# Fitting a minibinder to an EthD domain-containing protein

A surface that mixes acidic side chains with valines, prolines and aromatic rings poses a chemical problem: a partner must cover the greasy parts without stranding polar groups away from water. A 72-residue minibinder faced such a site on a bacterial EthD domain-containing protein. All structures and outcomes here were computed from models of the complex, not measured.

Target sequence: MLYGEPERPEEFDHYYDQTHVPLASKMRGLSRWTITKFEPAPDGTPPPYYYAAELYAETREALEEVLASDEGRAANADVEEFATGGAVYCFGPEVDVPVEGSSR

Starting binder: SLELLTVRFFYDEDGELIAAALRFPDGTTQAANAKFDPDTGEYVFTFRDAEGNTITIRVDRDGNVSYERRPS

Predicted structure:
């Protein structure tokens, strides 16, 4: 899930941490759940997205089953309560990209 | 020696690659929207490291990922 810049970032953060996380934590079958708050570029350029929540399961089918559960549907419906900058449902892998030049 | 950067790719419900997030060695993460390059058929993502270099990540139609670092 990618979230756009909310109208009131402090209210988004508060609701997410205090209400949404406890509600979404009722989901069972996830192997990993990560939350990323995006940073501006070093030159000050603002990020195109405010927040990412990534849910992982052992298989694609297991993830779909979790999201289709009563707990998953409730978590998804709760997004409307705080995502004033919009929310985009996303799927996709995490990929490690080898780079040259590291001396460490 | 090689170092690994962690890149997360975001596909929408239609299967389109729309965004990526790059995690830097200091633990910070930047996001970028995908830009389609019609000349190559690749999705292109641009990031800036702490030194001001431009990091460009490309994903081709087969899912192959490449990177380039250019000085500012």
């Amino acid at each position: 899930m990618l979230y756009g810049e909310p109208e009131r970032p402090e209210e988004f953060d508060h609701y997410y941490d205090q209400t949404h996380v406890p509600l979404a934590s009722k989901m069972r079958g996830l192997s990993r759940w990560t939350i990323t708050k995006f940073e501006p570029a070093p030159d000050g350029t603002p990020p195109p997205y405010y927040y990412a929540a990534e849910l992982y399961a052992e298989t694609r089918e297991a993830l779909e089953e979790v999201l289709a559960s009563d707990e998953g549907r409730a978590a998804n419906a709760d997004v409307e309560e705080f995502a004033t900058g919009g929310a985009v449902y996303c799927f996709g892998p995490e990929v490690d990209v080898p780079v040259e030049g590291s001396s460490r | 020696s090689l170092e690994l950067l962690t890149v997360r790719f975001f596909y929408d419900e239609d299967g389109e690659l729309i965004a990526a997030a790059l995690r830097f060695p200091d633990g910070t993460t930047q996001a970028a929207n995908a830009k389609f390059d019609p000349d190559t058929g690749e999705y292109v993502f641009t990031f800036r490291d702490a030194e001001g270099n431009t990091i460009t990540i490309r994903v081709d139609r087969d899912g192959n990922v490449s990177y380039e670092r250019r000085p500012s």

Each design applied a few swaps to the baseline, the best binder up to that point. Swaps always refer to the binder, and target residues are identified as such.

## 1. L4F, Y11M and D49A

With L4F, Y11M and D49A, the design scored level with the start. The swaps altered bulky side chains on the binder's first strand and removed a charge from its fifth. Neither binder could be placed reliably on the target, so there were no contacts to interpret. The start remained the baseline.

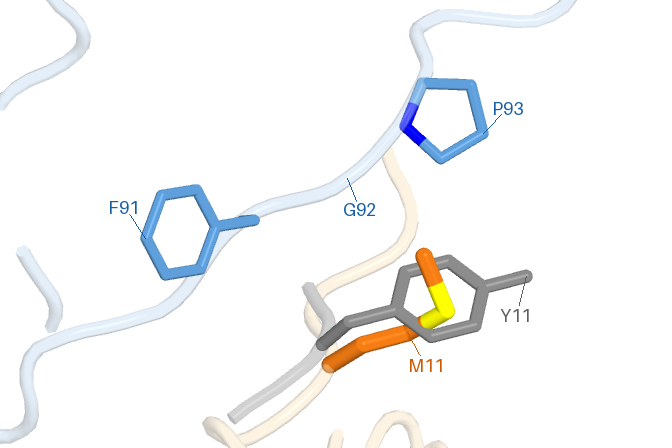
Y11M is shown with target Phe91, Gly92 and Pro93, with the old side chain gray, the new one orange and target residues blue. Dashes in these pictures mark polar contacts in a single prediction; the text goes by what most predictions agree on, which may be fewer bonds.

## 2. S1I and F9L

S1I and F9L made no appreciable difference and were dropped. On the first strand, Ile1 only grazed target Gly101 and Ser102, while Leu9 lay against target Pro93 and formed a backbone hydrogen bond with it. The start's uncertain placement left no earlier contacts for comparison.

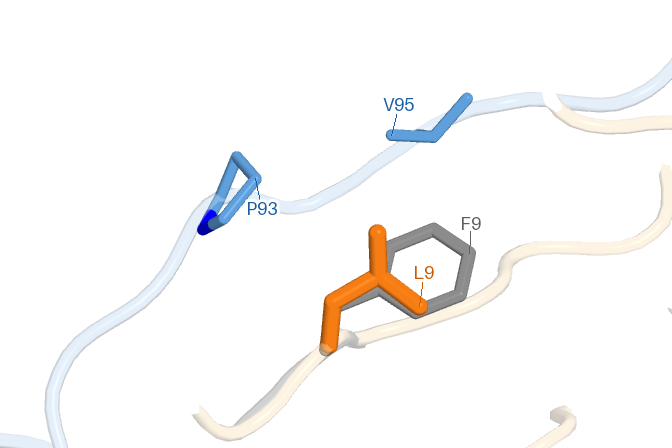
F9L is shown beside target Pro93 and Val95.

## 3. A21R, A31V and R48T

The design carrying A21R, A31V and R48T scored above the start and became the baseline. It now had a defined placement. Arg21, on the second strand, lay against target Phe38 and formed salt bridges with target Glu54 and Glu94. Val31, on the third, met target Phe38, Pro48 and Tyr49, while Thr48 stayed at the margin. Matching acids with a positive charge and rings with a nonpolar group plausibly helped, though no swap was tested alone.

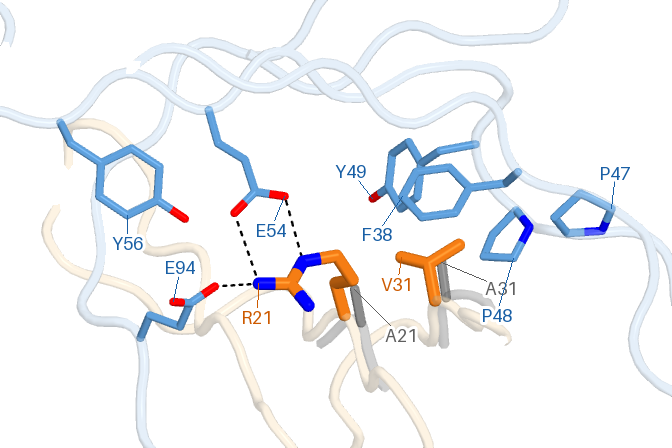
A31V and A21R are shown with target Phe38, Pro48, Tyr49, Glu54 and Glu94.

## 4. F9N, E13Q and Q30D

F9N, E13Q and Q30D scored on a par with the baseline, which stayed. Asn9 gave up phenylalanine's packing against target Pro93 and Val95 but kept the backbone bond. Gln13 still met target Tyr89, and position 30 traded contact with target Ala41 for a brush with target Phe38. The ring at position 9 seemed dispensable here, unless other changes compensated.

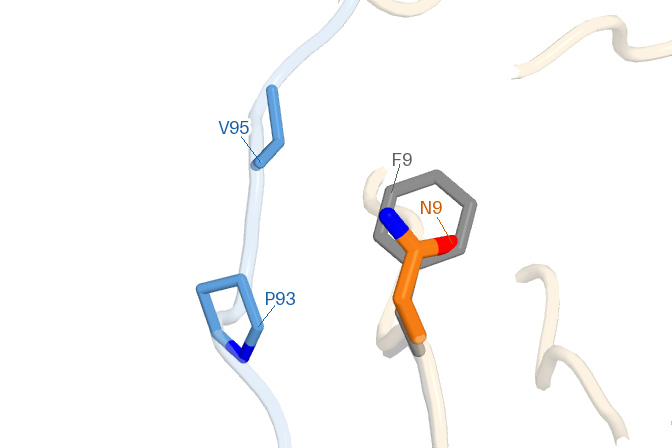
F9N is shown next to target Pro93 and Val95.

## 5. E3I, E13L and Y67W

Combining E3I, E13L and Y67W produced a near tie, and none was kept. Ile3 added side-chain contact with target Val99, and Leu13 stayed against target Tyr89. On the seventh strand, Trp67 added packing and a hydrogen bond to target Pro98. These extra contacts did not explain the flat result.

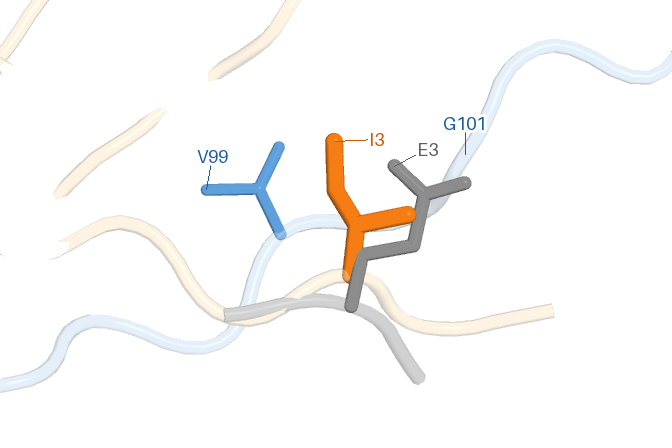
E3I is shown with target Val99 and Gly101.

## 6. V31I, Y67W and R69W

V31I, Y67W and R69W scored above the baseline and were carried forward. Ile31 kept valine's neighbours. Trp67 covered target Val97 and Pro98, where tyrosine had covered Val97 and Val99. Position 69 exchanged a hydrogen bond to the backbone of target Glu100 for packing against target Val99. Broad indole rings probably suited this nonpolar stretch, although Y67W had brought no evident gain in design 5.

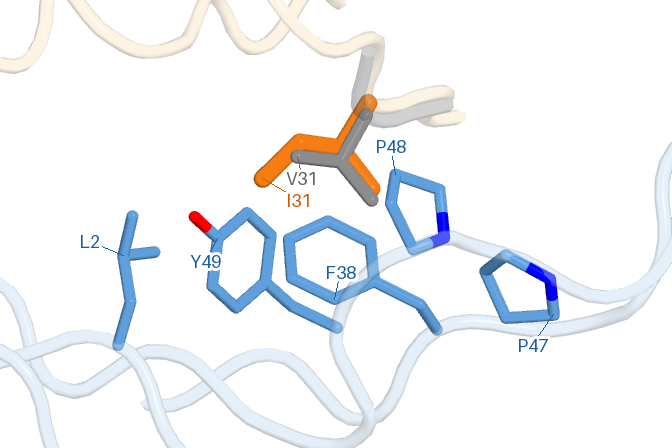
V31I is shown among target Phe38, Pro48 and Tyr49.

## 7. R8Q, I31Y, D49F and W67I

With R8Q, I31Y, D49F and W67I, the design fell far below the baseline and was discarded. It no longer had a reliable placement. Previously, Arg8 had paired with target Glu54, Ile31 and Trp67 had covered nonpolar patches, and Asp49 had been peripheral. Tyrosine may have crowded the patch around target Phe38, but any of the swaps could have contributed.

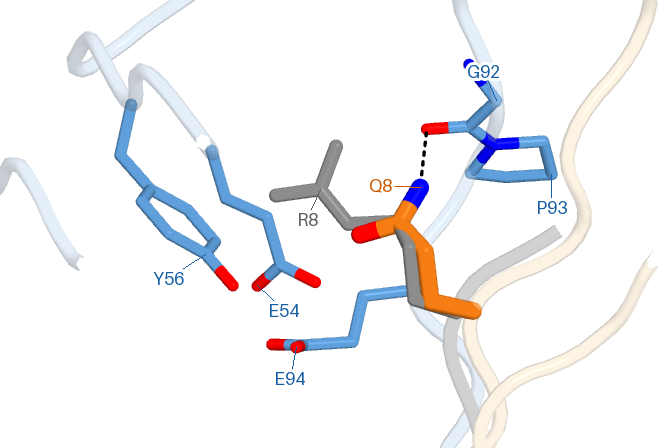
R8Q is shown with target Glu54, Tyr56, Gly92 and Glu94.

## 8. F9H and W69L

The pair F9H and W69L scored below the baseline and was not kept. His9 retained the backbone bond but lost the packing against target Pro93 and Val95, and Leu69 lost hold of target Val99. Since design 4 had tolerated a similar loss at position 9, removing Trp69 was the likelier cause.

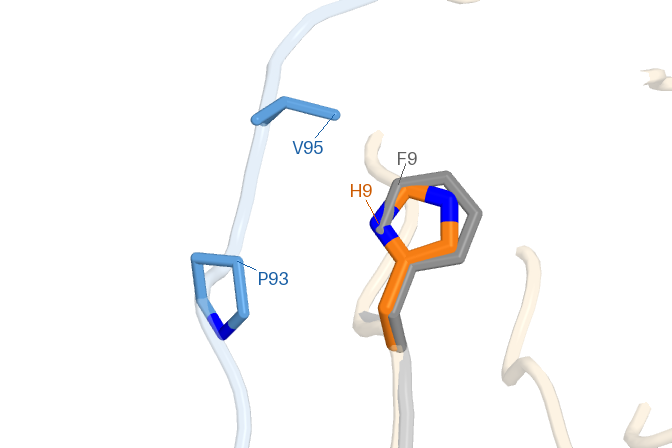
F9H is shown beside target Pro93 and Val95.

## 9. Y11V, R23N and I31A

Y11V, R23N and I31A came in below the baseline, which stood. Each shortened a side chain. Val11 kept its backbone bond to target Phe91 but no longer reached target Pro93. Asn23 lost arginine's faint contact with target Thr36 and Glu94, and Ala31 fell short of target Tyr49. Thinner coverage of the surface may account for the decline.

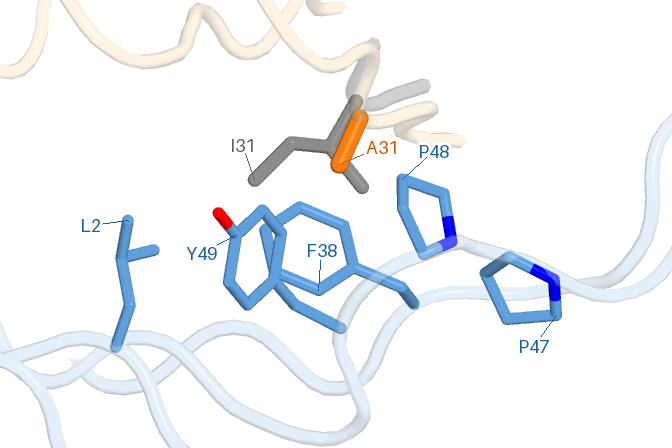
I31A is shown with target Phe38, Pro48 and Tyr49.

## 10. E3I, T6K, Q30Y and I31V

Together, E3I, T6K, Q30Y and I31V scored above the baseline and replaced it. Ile3 added packing against target Val99, and Lys6 gained a salt bridge to target Asp96. Tyr30 rested on target Glu39 and Pro40, whereas glutamine had only skimmed that loop. Val31 lost target Tyr49, while the unchanged Arg23 engaged target Thr36 and Glu54. Removing an acid and adding a base plausibly suited this acidic site, but the credit could not be divided.

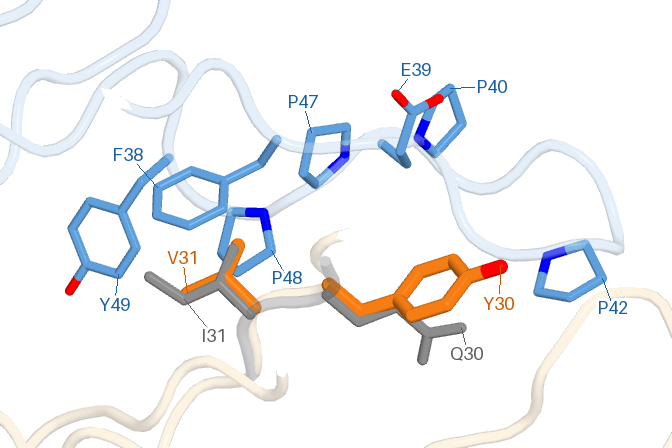
I31V and Q30Y are shown with target Phe38, Glu39, Pro40, Pro48 and Tyr49.

## 11. R8S and P71E

R8S and P71E lifted the design above the baseline, and both were adopted. Arg8 had made a salt bridge to target Glu54 and hydrogen bonds to target Tyr56 and Gly92. Ser8 made only a hydrogen bond to that glutamate, which binder Phe10 now also touched. In a loop, Glu71 bonded to the backbone of target Ser102, where proline had made no lasting contact. Either that bond outweighed the losses, or arginine had been costly to accommodate despite its many contacts.

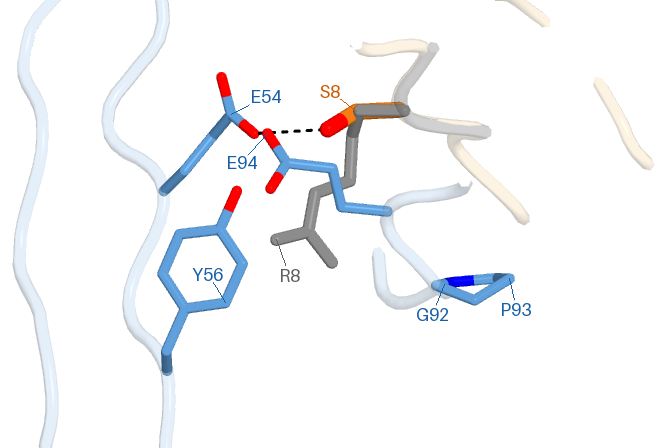
R8S is shown with target Glu54, Tyr56 and Gly92.

## 12. S8R and F9Q

The design with S8R and F9Q scored below the baseline and was set aside. Arg8 recovered its old network, while Phe10 lost contact with target Glu54. Gln9 held target Pro93 but not target Val95. With Glu71 still present, the result hinted that serine fitted position 8 better, although F9Q clouded the comparison.

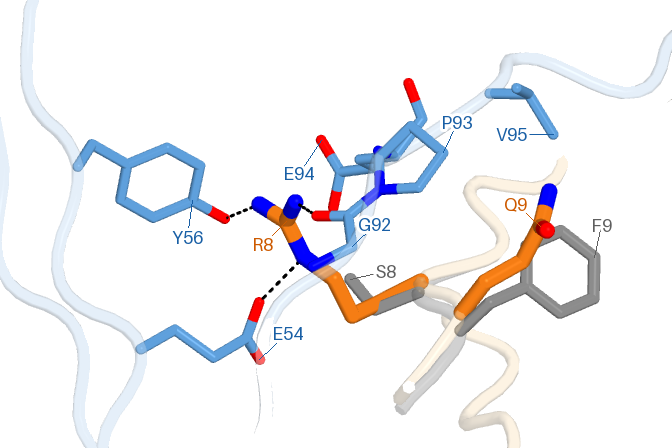
S8R and F9Q are shown with target Glu54, Tyr56, Pro93 and Val95.

## 13. I3M and T29A

I3M and T29A scored above the baseline and were retained. Met3 kept the backbone bond to target Val99, and its packing shifted from target Gly101 to that valine. Thr29 had leaned on target Thr36 and Phe38, whereas Ala29 formed a backbone hydrogen bond with target Glu39. The smaller side chain may have let the third strand approach more closely.

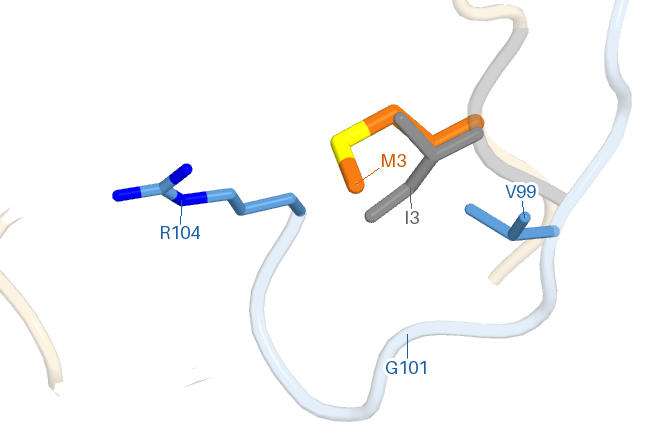
I3M is shown near target Val99, Gly101 and Arg104.

## 14. D12N and A50K

After D12N and A50K, the design scored about even with the baseline, so neither was kept. Both lay in binder loops. Asn12, like aspartate, hardly reached target Tyr89. Lys50 settled against target Pro42 as binder Thr48 lost that contact, perhaps an even trade at the rim.

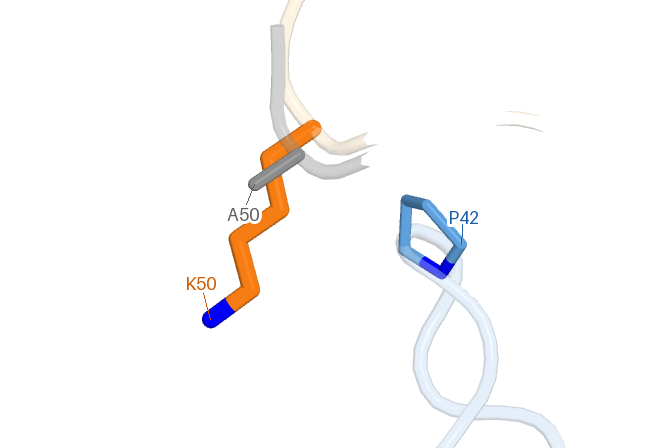
A50K is shown beside target Pro42.

## 15. L5M, Y11F and W69K

L5M, Y11F and W69K scored far below the baseline and were rejected. Met5 and Phe11 preserved their backbone bonds, and Phe11 added contact with target Gly92 and Pro93. Target Val99, however, lost much of its cover: Met5 packed against target Val97 instead, Lys69 offered only a glancing touch, and binder Leu2 lost contact too. As in design 8, the decline pointed toward Trp69 without isolating it.

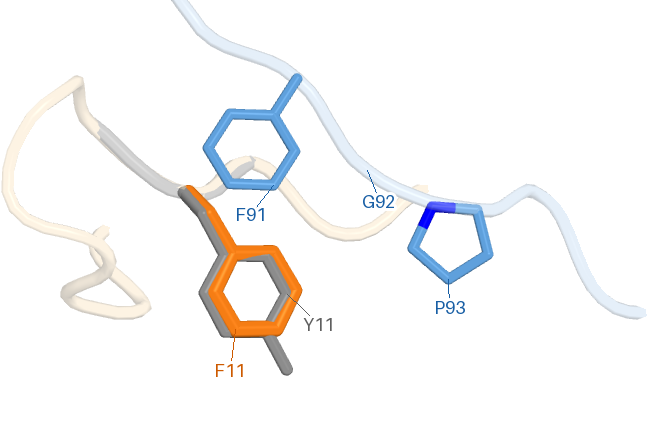
Y11F is shown with target Phe91, Gly92 and Pro93.

## 16. S8R, F9P and A50K

S8R, F9P and A50K put the design below the baseline, which was retained. Arg8 again paired with target Glu54 as Phe10 lost that contact, and Lys50 stayed marginal. Proline has no amide hydrogen to donate, and Pro9 lost the backbone bond to target Pro93. Interrupted strand pairing and the returning arginine were both plausible causes.

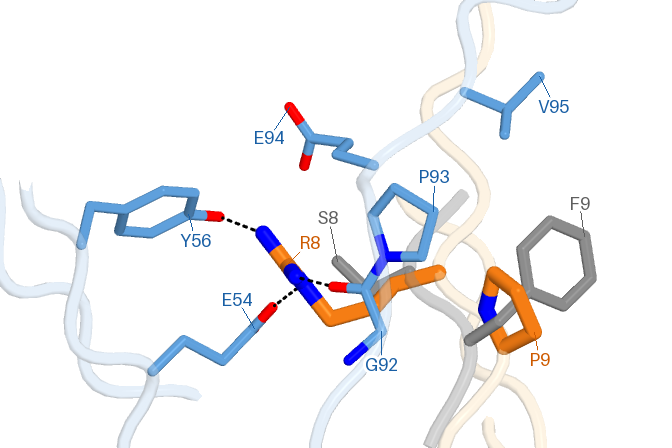
S8R and F9P are shown with target Glu54, Tyr56, Pro93 and Val95.

## 17. D12Y and I18Y

The swaps D12Y and I18Y scored below the baseline and were dropped. The old side chains had scarcely met the target. Both tyrosines reached target Val88, and Tyr18, on the second strand, also met target Leu2 and Cys90. Contacts elsewhere were both gained and lost, leaving no clear explanation for the decline.

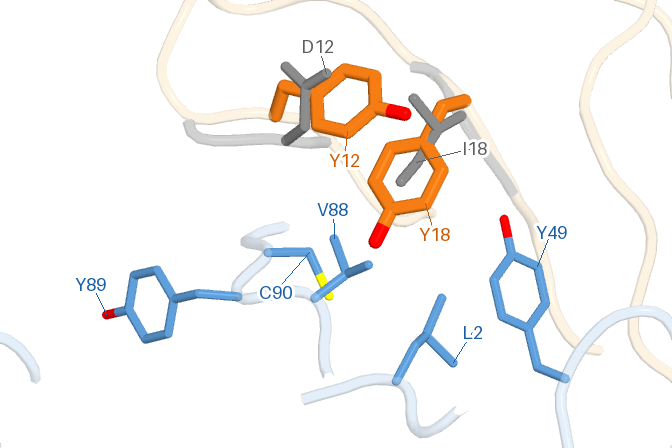
I18Y and D12Y are shown with target Leu2, Val88, Tyr89 and Cys90.

## 18. L2V, L5F and A50V

With L2V, L5F and A50V, the design scored below the baseline and was not adopted. Val2 lost target Val99, Phe5 added packing against target Val97, and Val50 took over target Pro42 from Thr48. The salt bridge from Arg23 to target Glu54 also disappeared, suggesting that the swaps disturbed the fit farther away.

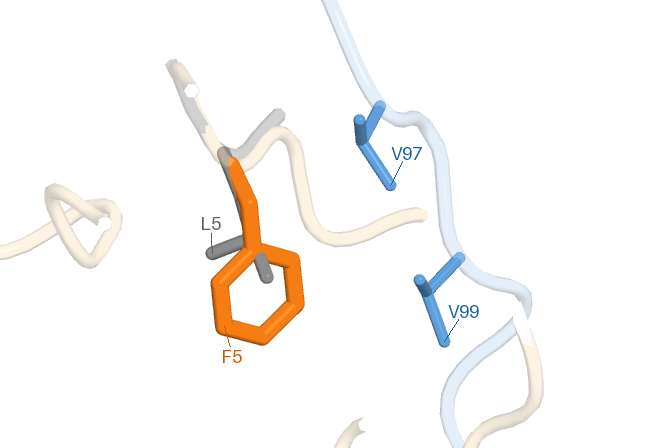
L5F is shown beside target Val97 and Val99.

## What the predictions favored

Design 13 was the best overall, scoring far above the start with a confidently predicted interface.

Final binder: SLMLLKVSFFYDEDGELIAARLRFPDGTAYVANAKFDPDTGEYVFTFTDAEGNTITIRVDRDGNVSWEWRES

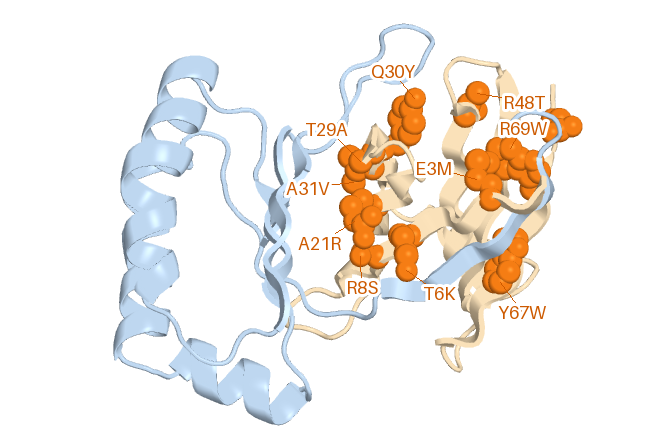
The whole final complex is shown with the target pale blue, the binder pale orange and side chains that differ from the start as orange spheres.

The predictions favored a binder whose first strand paired with the target from Phe91 to Gly101, through backbone hydrogen bonds at binder positions 1, 3, 5, 7, 9 and 11. Nonpolar Leu2, Met3, Leu5 and Val7, with the large rings of Trp67 and Trp69, covered target Val97 to Val99. A separate patch around target Phe38 and Pro48 suited valine or isoleucine at position 31, with small Ala29 and aromatic Tyr30 against target Glu39.

The favored polar residues were basic ones facing target acids: Lys6 at Asp96, Arg21 at Glu54 and Glu94, and Arg23 at Glu54. Position 8 appeared to prefer a small serine, and Glu71 supplied hydrogen bonds to target Ser102.

The predictions disfavored designs that replaced Trp69, put alanine or tyrosine at position 31, restored Arg8, placed proline at position 9, or added tyrosines at positions 12 and 18. Because swaps always came in groups, each preference remained an inference about predicted binding.